Designing an antibody against a core-binding domain protein

The target is the core-binding (CB) domain-containing protein of Caldanaerobacter subterraneus.

Target sequence (residues cited without a prefix): MSKIRNISSITAKTVIDMKALLEEFLLVKEADRLSPRTLKDYRYHIEKFIEFLGLNYPTYQQIRIALLKYLSASSSFSVNSF

Starting antibody Fv (heavy chain H:, light chain L:, each numbered sequentially): VH: QVQLVQSGAEVKKPGSSVKVSCKASGYTFTNYFSHWVRQAPGQGLEWMGWIFPAYGTEQYNEKFKGRVTITADKSTSTAYMELSSLRSEDTAVYYCARGHGGSLYWGQGTTVTVSS VL: DIQMTQSPSSLSASVGDRVTITCKASQNVNPFLAWYQQKPGKAPKSLISSASTLQSGVPSRFSGSGSGTDFTLTISSLQPEDFATYFCQQDNDPSPTFGQGTKVEIK

Modelled complex:
């Protein structure tokens, strides 16, 4: 079973199941009627960020720090892709 | 240190299959994209596909769809690429590569020769 | 499929020359563009990621620039060890593709 149960209580100490979060994000975007190609693009770019992060169960703080580093290394990368 | 060590050279007959291995060390294998790229003699680089083992996702170049299968063994930190129905134009050096930060770290390559 | 076209396909240059290689994508890939160097019989080596980010251990004479569909790799003063083939690669979509390569040879 997924460790997703703590996503709704995101705090500085709570770990986040990145796989579960990605799948939930994509489900919401599919419900918004985004094309299969757009959904595949989102998955790819978010998985690339997760690769950069290097953690499957980060805290919110770890995600925030990694995102800031990732954006500074890629000036054109959109925050919306996260 | 990151190392990608591939299996040795192979000589195959047309119509057969080849399976190349790529043993990873020096990083958490499942947390990185593993790519396969080939290079025919005197030619450029051709991306074949990738697998992201932690997420169970994969993507293939449509040119090879139906002939290529990329797998990962998490317990041995080893990626595999199997190419079926071989033909002479499949003669190439086959590379595995690890993704990170918009770049690739490459294995040493595996020469596959397909001849009758 | 994003097509990547390099120019020129080959060039001849002398040690000390400034060398410029261009890479054109069939659609916007910025900044998801990498450059690789490959010597005969060897695996490719990463030079540049994210269009302009120099990889660790790569000499500062290498630089990358460009945006949108047009990207350039520059070697400011060619050295003997720089005679090689250079490839660009996009990873803007789930199916990365490479340019056809540019061979840099001794004049």
């Amino acid at each position: 079973m997924s460790k997703i149960r703590n996503i709704s209580s995101i705090t500085a100490k709570t770990v986040i199941d990145m796989k579960a979060l990605l799948e939930e994000f994509l489900l919401v975007k599919e419900a918004d009627r985004l094309s299969p190609r757009t959904l595949k693009d989102y998955r790819y770019h978010i998985e690339k960020f997760i690769e950069f992060l290097g953690l499957n169960y980060p805290t919110y703080q770890q995600i925030r720090i990694a995102l800031l580093k990732y954006l500074s290394a890629s000036s054109s990368f959109s925050v919306n892709s996260f | 240190q990151v190392q990608l060590v591939q299996s040795g050279a192979e000589v195959k007959k047309p119509g057969s299959s080849v399976k190349v291995s790529c043993k990873a060390s020096g990083y958490t294998f499942t947390n990185y994209f593993s790519h396969w790229v080939r290079q025919a003699p005197g030619q450029g680089l051709e991306w074949m596909g990738w697998i992201f083992p932690a997420y169970g996702t994969e993507q293939y170049n449509e040119k090879f769809k139906g002939r290529v299968t990329i797998t990962a063994d998490k317990s041995t930190s080893t990626a595999y690429m199997e190419l079926s129905s071989l033909r002479s134009e499949d003669t190439a050096v086959y590379y595995c590569a690890r993704g990170h930060g918009g770049s690739l770290y490459w294995g040493q390559g595996t020469t596959v020769t397909v001849s009758s | 499929d994003i097509q990547m076209t390099q120019s020129p396909s080959s060039l001849s240059a002398s040690v000390g020359d400034r060398v410029t290689i261009t890479c054109k994508a069939s659609q916007n890939v910025n900044p998801f563009l990498a450059w690789y160097q490959q010597k005969p019989g060897k695996a490719p080596k990463s030079l540049i990621s994210s269009a302009s980010t120099l990889q660790s251990g790569v000499p500062s004479r290498f630089s990358g620039s460009g945006s949108g569909t047009d990207f350039t790799l520059t070697i400011s003063s060619l050295q003997p060890e720089d005679f090689a083939t250079y490839f660009c690669q996009q990873d803007n979509d789930p199916s990365p593709t490479f340019g056809q390569g540019t061979k840099v040879e001794i004049k």

All structures and binding outcomes here are computed, not measured.

1. What happens when H:Y32R/L:N92P/L:P94W changes CDR-H1 and CDR-L3, where H:Tyr32 rests against Glu51, the L:Asn92 backbone hydrogen-bonds to His45, and L:Pro94 meets Lys40, Asp41 and Tyr44? Predicted affinity falls sharply, and the starting design remains the incumbent. No reliable pose emerges. Proline may distort the light-chain loop, or tryptophan may crowd it, but the three swaps cannot be separated.

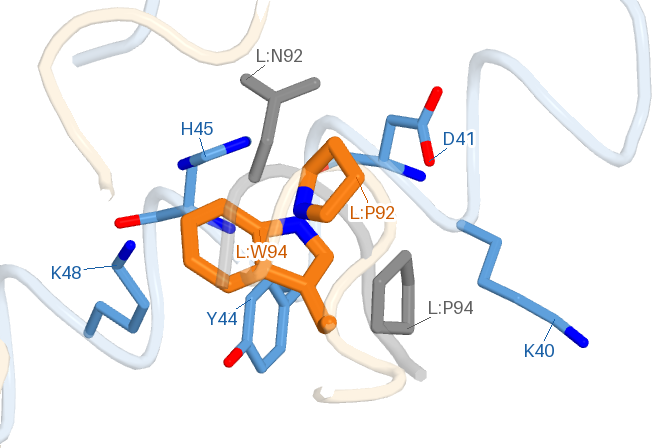
L:P94W/L:N92P overlaid on the earlier pose near Lys40, Tyr44 and His45, with old side chains gray, new ones orange and target residues blue. The close-ups each come from a single predicted structure, whose polar contacts are dashed; the text counts only contacts that most of the models share.

2. How does CDR-H2 take H:F52L/H:Y55W/H:Q59R, given that H:Phe52 contacts Glu47 and Glu51, H:Tyr55 lies against Met18, Lys19, Leu22 and Ile50, and H:Gln59 grazes Lys40? The set is predicted to diminish binding greatly. The antibody cannot be placed with confidence, though losing the tyrosine's hydrogen bond to the Lys19 backbone could contribute.

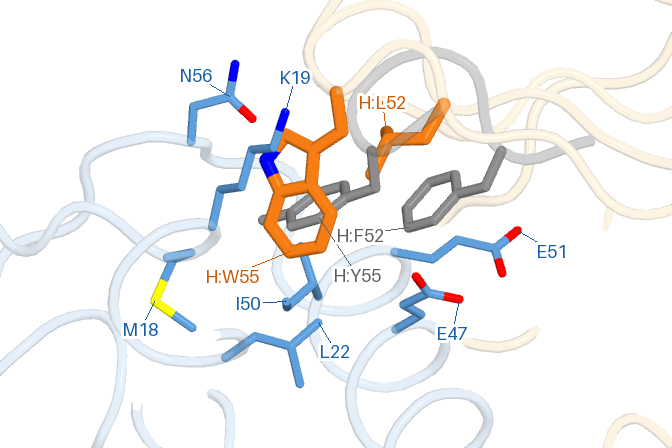
H:Y55W/H:F52L with Met18, Lys19, Leu22, Glu47, Ile50 and Glu51.

3. What does H:T57I/L:S50T do, when H:Thr57 in CDR-H2 hydrogen-bonds to Glu47 and L:Ser50 in CDR-L2 only brushes Ala73? Predicted affinity drops steeply, leaving no trustworthy pose. Isoleucine has no hydroxyl to offer Glu47, a plausible cause that this pair does not isolate.

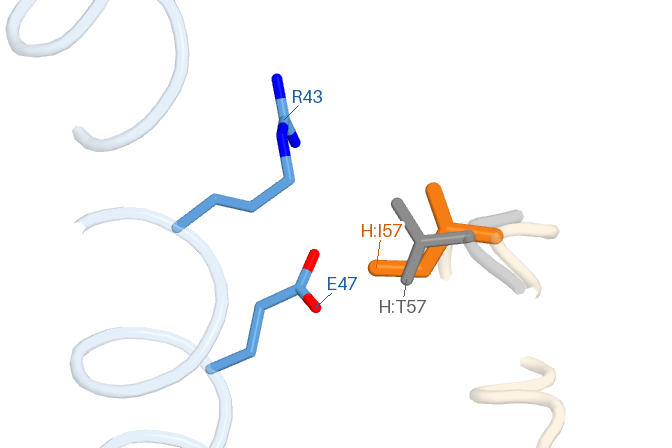
H:T57I overlaid on the earlier pose beside Arg43 and Glu47.

4. Does H:Y32H, which shrinks the CDR-H1 ring lying against Glu51, make a difference? It is predicted to boost binding, and this design becomes the incumbent. Histidine keeps the Glu51 contact, while H:Phe52 gains Ile50 and H:Tyr55 gains Glu47. The benefit may come from the neighboring loop settling differently.

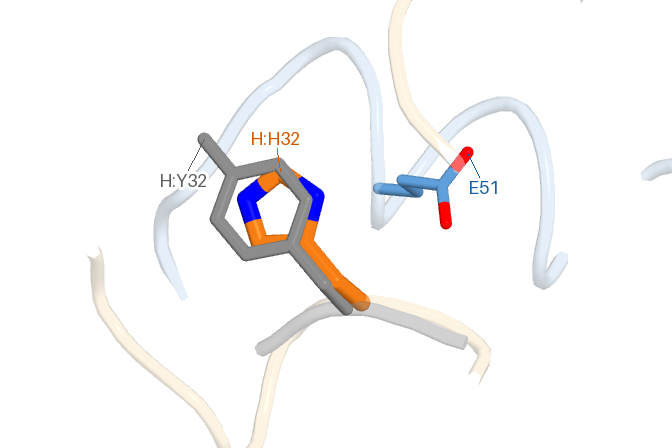
H:Y32H beside Glu51.

5. What follows from H:Y55A/L:P94M/L:P96A, where H:Tyr55 touches Lys19, Leu22, Glu47 and Ile50, L:Pro94 meets Lys40, Asp41 and Tyr44, and nearby L:Pro96 skims Tyr44? Predicted affinity falls a long way. Methionine still reaches Lys40 and Tyr44, but H:Ala55 makes only glancing contacts and L:Ala96 makes none that persist. Stripping the tyrosine from its largely nonpolar patch is probably the main cost.

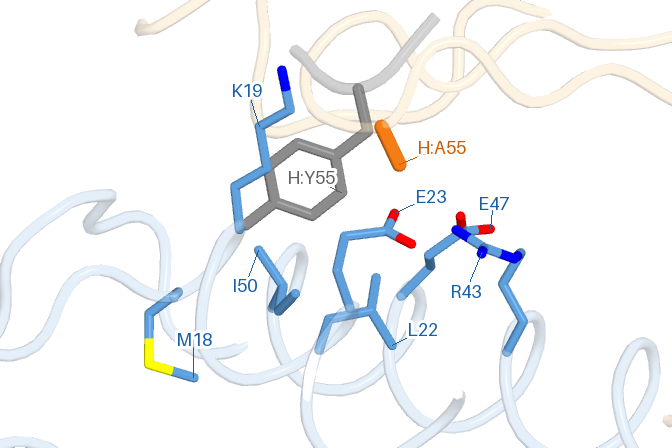
H:Y55A among Lys19, Leu22, Glu47 and Ile50.

6. How does H:N31F/H:F33Y fare in CDR-H1, where H:Asn31 hydrogen-bonds to Asn56 and the Gly54 backbone, and H:Phe33 lies across Tyr44, Glu47 and Lys48? A large loss of binding is predicted. H:Phe31 touches Ile50, Leu55 and Asn56 but makes neither hydrogen bond. H:Tyr33 adds one to Glu47, yet H:Phe52 loses Glu47 and Ile50, suggesting that the added bulk disturbs its neighbors.

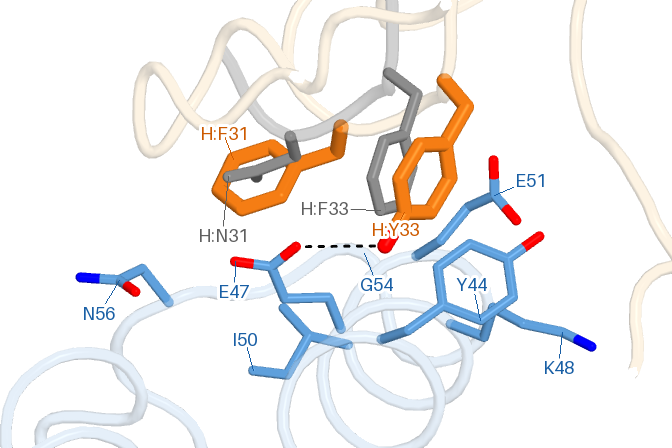
H:F33Y/H:N31F with Tyr44, Glu47, Lys48, Gly54 and Asn56.

7. What about H:A54G/L:N92K, when H:Ala54 in CDR-H2 scarcely reaches Lys19 and Asn56, and L:Asn92 holds His45 through its backbone? Predicted affinity rises, and both swaps join the incumbent. L:Lys92 keeps the His45 bond. The H:Gly54 backbone now hydrogen-bonds to Lys19, while H:Tyr55 shifts its bond from Lys19 to Asn56. Glycine's flexibility may allow this arrangement, although the lysine could also contribute.

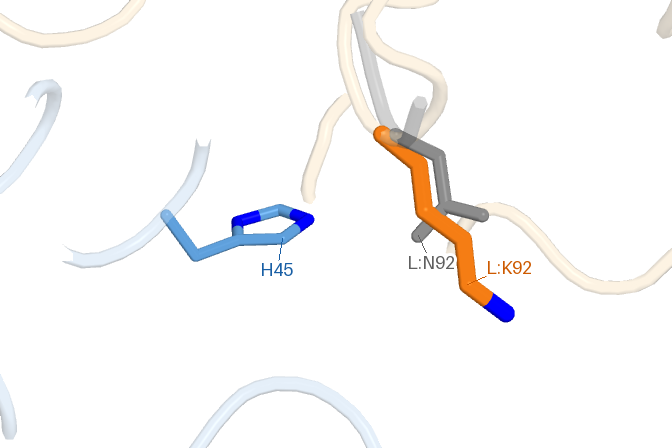
L:N92K beside His45.

8. What comes of H:G101N/L:P31R, with H:Gly101 in CDR-H3 grazing Glu51 and L:Pro31 in CDR-L1 resting on Ser74? Predicted binding is about the same, so the incumbent stays. Asparagine brushes the target's Phe52, and arginine lies against Ser75 and Ser76, apparently trading one peripheral contact for another.

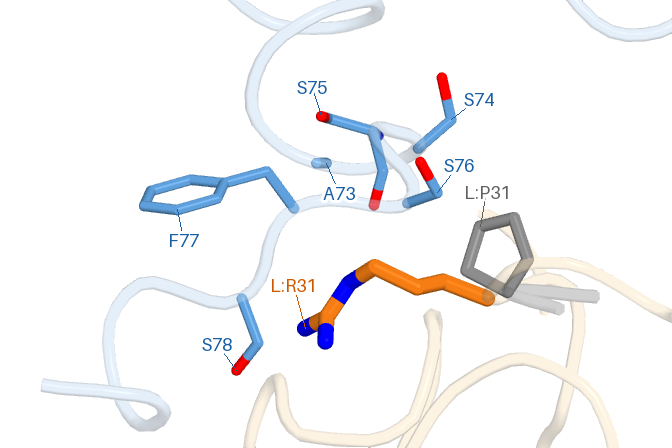
L:P31R near Ser74, Ser75 and Ser76.

9. How does H:F52M, which puts a flexible chain in place of the ring against Glu47 and Ile50, affect binding? Predicted affinity holds roughly steady, and the swap is not kept. Methionine retains only the Glu47 contact, so neither the ring nor its touch on Ile50 seems essential.

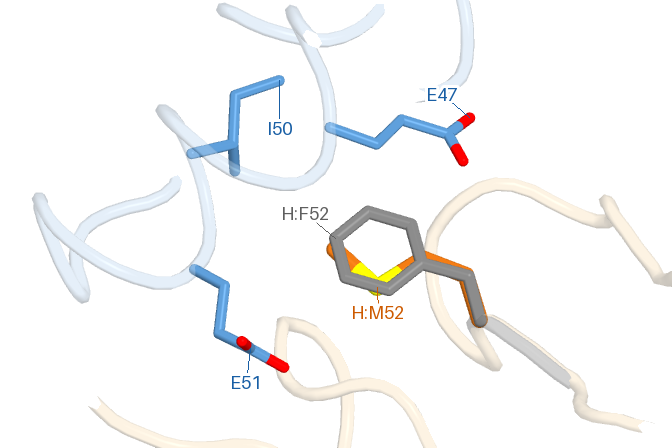
H:F52M with Glu47, Ile50 and Glu51.

10. Where does H:T57D/L:P31H/L:P94E lead, given that H:Thr57 contacts Arg43 and Glu47, L:Pro31 meets Ser74, and L:Pro94 sits against Lys40 and Tyr44? It is predicted to diminish binding severely, and no dependable pose results. Aspartate would replace a hydrogen-bond donor with a negative charge beside Glu47, so repulsion is one possible cause.

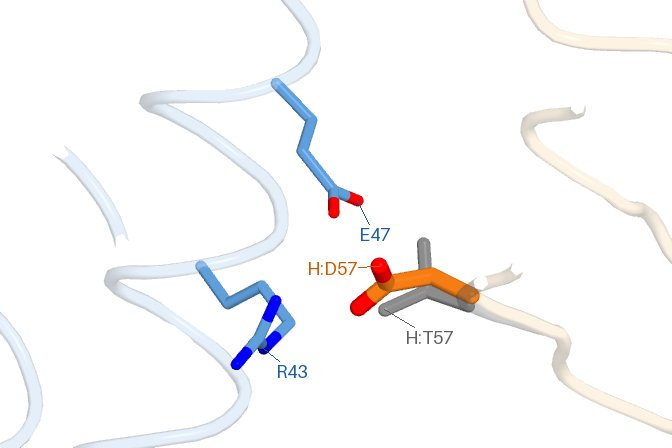
H:T57D overlaid on the earlier pose near Arg43 and Glu47.

11. What if L:F32N replaces the CDR-L1 ring that lies against His45 and Lys48 with a small amide? Predicted affinity plunges from this swap alone. There is no reliable structure to inspect, but asparagine probably cannot match the broad surface that phenylalanine offers the histidine ring and the lysine's hydrocarbon stem.

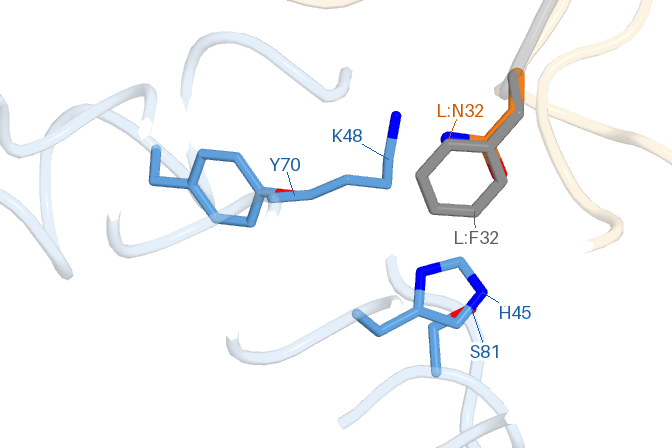
L:F32N overlaid on the earlier pose by His45 and Lys48.

12. How does H:T57S/H:G101N/L:N30G turn out, when H:Thr57 touches Arg43 and bonds to Glu47, H:Gly101 skims Glu51, and L:Asn30 in CDR-L1 hydrogen-bonds to Ser76? The trio is predicted to boost binding and is carried forward. Serine keeps the Glu47 hydrogen bond with less bulk, H:Asn101 grazes the target's Glu51 and Phe52, and L:Gly30 has no lasting contact. These contacts do not explain the gain.

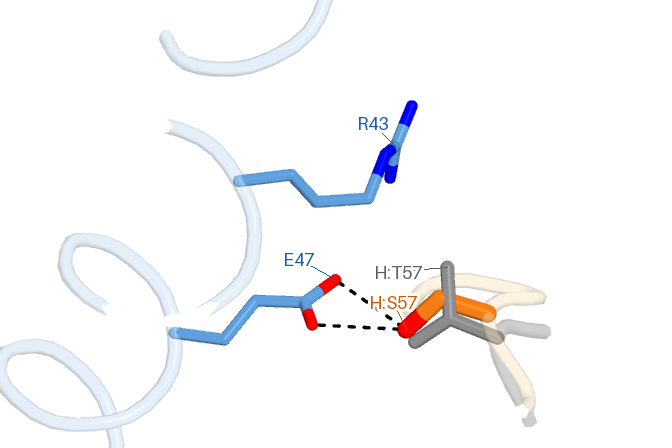
H:T57S beside Arg43 and Glu47.

13. What is the effect of H:T28L/H:F52L, with H:Thr28 in CDR-H1 just reaching Asn56 and H:Phe52 against Glu47 and Ile50? Predicted affinity falls. H:Leu28 brushes Gly54 and Asn56, and H:Leu52 keeps only Glu47. Methionine also gives up Ile50 without a clear penalty, so leucine's branched shape or the accompanying loss of H:Asn31's bond to Gly54 may matter more.

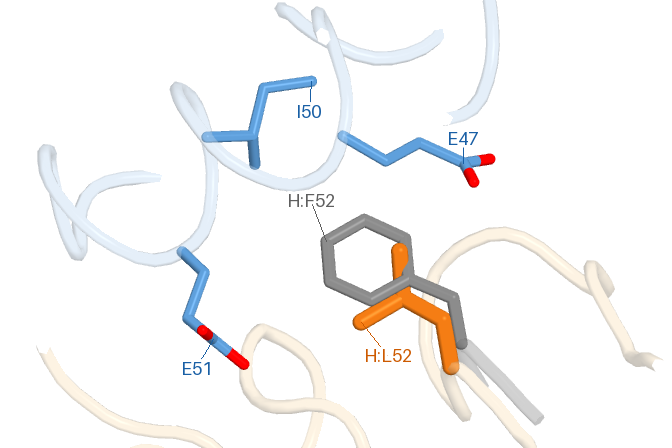
H:F52L with Glu47, Ile50 and Glu51.

14. And what of H:F52H, which offers a polar ring to the same Glu47 and Ile50 surface? This swap is predicted to diminish binding greatly. Histidine hardly reaches Glu47, and H:Thr30 loses its hydrogen bond to Asn56. Set beside the methionine result, this suggests that nonpolar packing counts for more here than aromaticity.

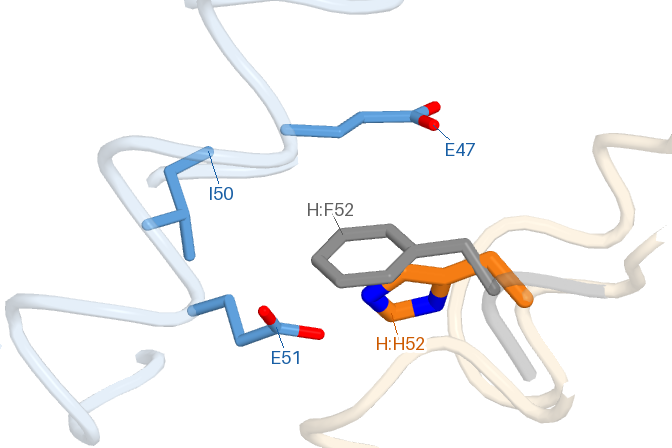
H:F52H with Glu47, Ile50 and Glu51.

15. Does H:T28G, removing a side chain that lightly touches Asn56, shift the balance? Predicted binding is essentially unchanged, and the incumbent stands. Glycine makes no stable contact, but the threonine probably has little to lose.

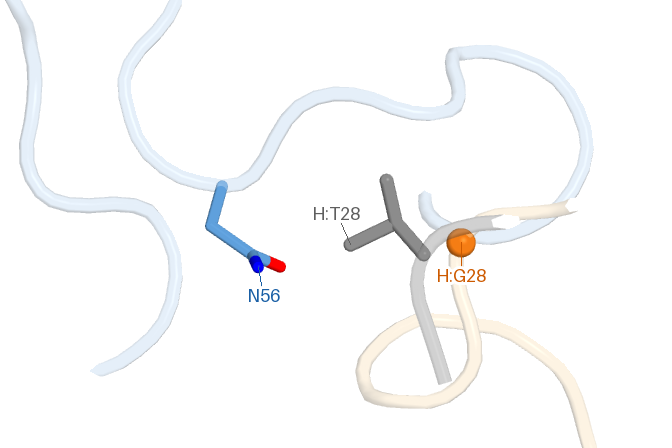
H:T28G near Asn56.

16. What happens with H:N31Y, where asparagine nestles against Gly54 and Asn56 and hydrogen-bonds to the Gly54 backbone? A fall in affinity is predicted. Tyrosine lies against Leu55 and Asn56, but the Gly54 bond disappears, as does the one from H:Thr30 to Asn56. As in round 6, a large ring seems to suit this target loop less well than a small amide.

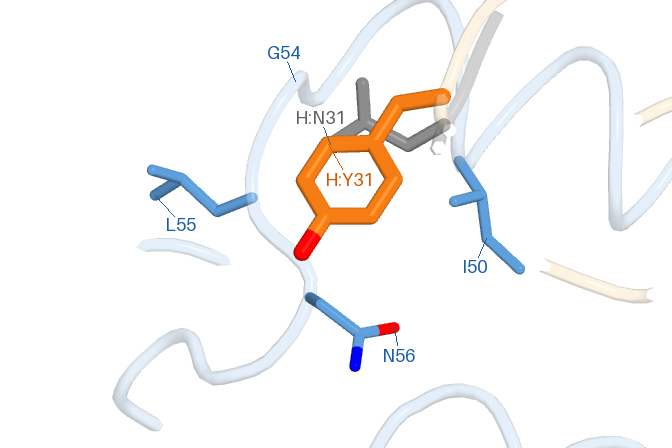
H:N31Y with Gly54, Leu55 and Asn56.

17. How does H:S57R play out, putting a long, positive side chain where serine hydrogen-bonds to Glu47? Predicted affinity falls sharply. Arginine forms a salt bridge with Glu47 but also sits close to the positive Arg43, and H:Tyr55 loses Met18 and Asn56. Repulsion and crowding likely outweigh the new charge pair.

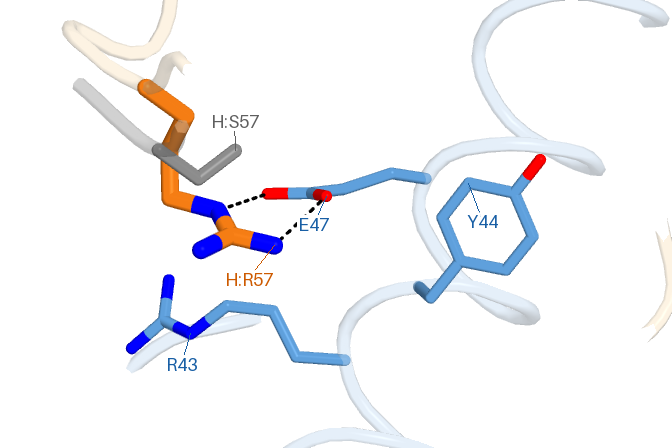
H:S57R with Arg43, Tyr44 and Glu47.

The best design is the incumbent from round 12, which carries H:Y32H/H:A54G/H:T57S/H:G101N/L:N30G/L:N92K. It has a confidently modelled interface and is predicted to bind far better than the starting antibody.

Final sequence: VH: QVQLVQSGAEVKKPGSSVKVSCKASGYTFTNHFSHWVRQAPGQGLEWMGWIFPGYGSEQYNEKFKGRVTITADKSTSTAYMELSSLRSEDTAVYYCARGHNGSLYWGQGTTVTVSS VL: DIQMTQSPSSLSASVGDRVTITCKASQNVGPFLAWYQQKPGKAPKSLISSASTLQSGVPSRFSGSGSGTDFTLTISSLQPEDFATYFCQQDKDPSPTFGQGTKVEIK

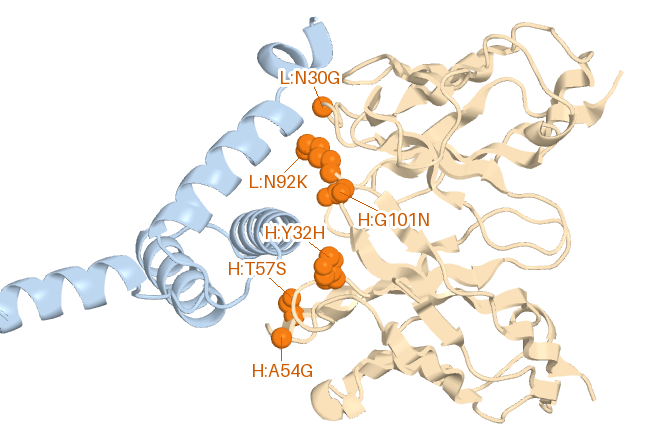
The whole final complex, with the target pale blue, the binder pale orange and side chains that differ from the start as orange spheres.

The predictions favor a binder that covers the target's helical surface with large, mostly nonpolar side chains: L:Phe32 on His45 and Lys48, H:Tyr55 on Met18, Lys19 and Ile50, and H:Phe33 across Tyr44, Glu47 and Lys48. H:Phe52 adds packing on Glu47 and Ile50, and methionine serves about as well there. Against Glu51, H:His32 is preferred to tyrosine.

Small polar residues are favored at the hydrogen-bonding sites, with H:Asn31 at the Gly54 backbone and serine or threonine at H:57 facing Glu47. H:Trp50 on Tyr44 and the salt bridges from L:Asp91 to Lys48 and L:Asp93 to Arg37 appear in both the starting and final designs, though no swap tests them. L:Pro94 is prudent to keep, since every variant replacing it fares much worse, albeit always alongside other swaps.

The predictions argue against bulky rings at H:31, histidine at H:52, a small polar residue at L:32, and charged or hydroxyl-free replacements at H:57. A new hydrogen bond or salt bridge is no assurance of higher predicted affinity when neighboring contacts are lost along the way.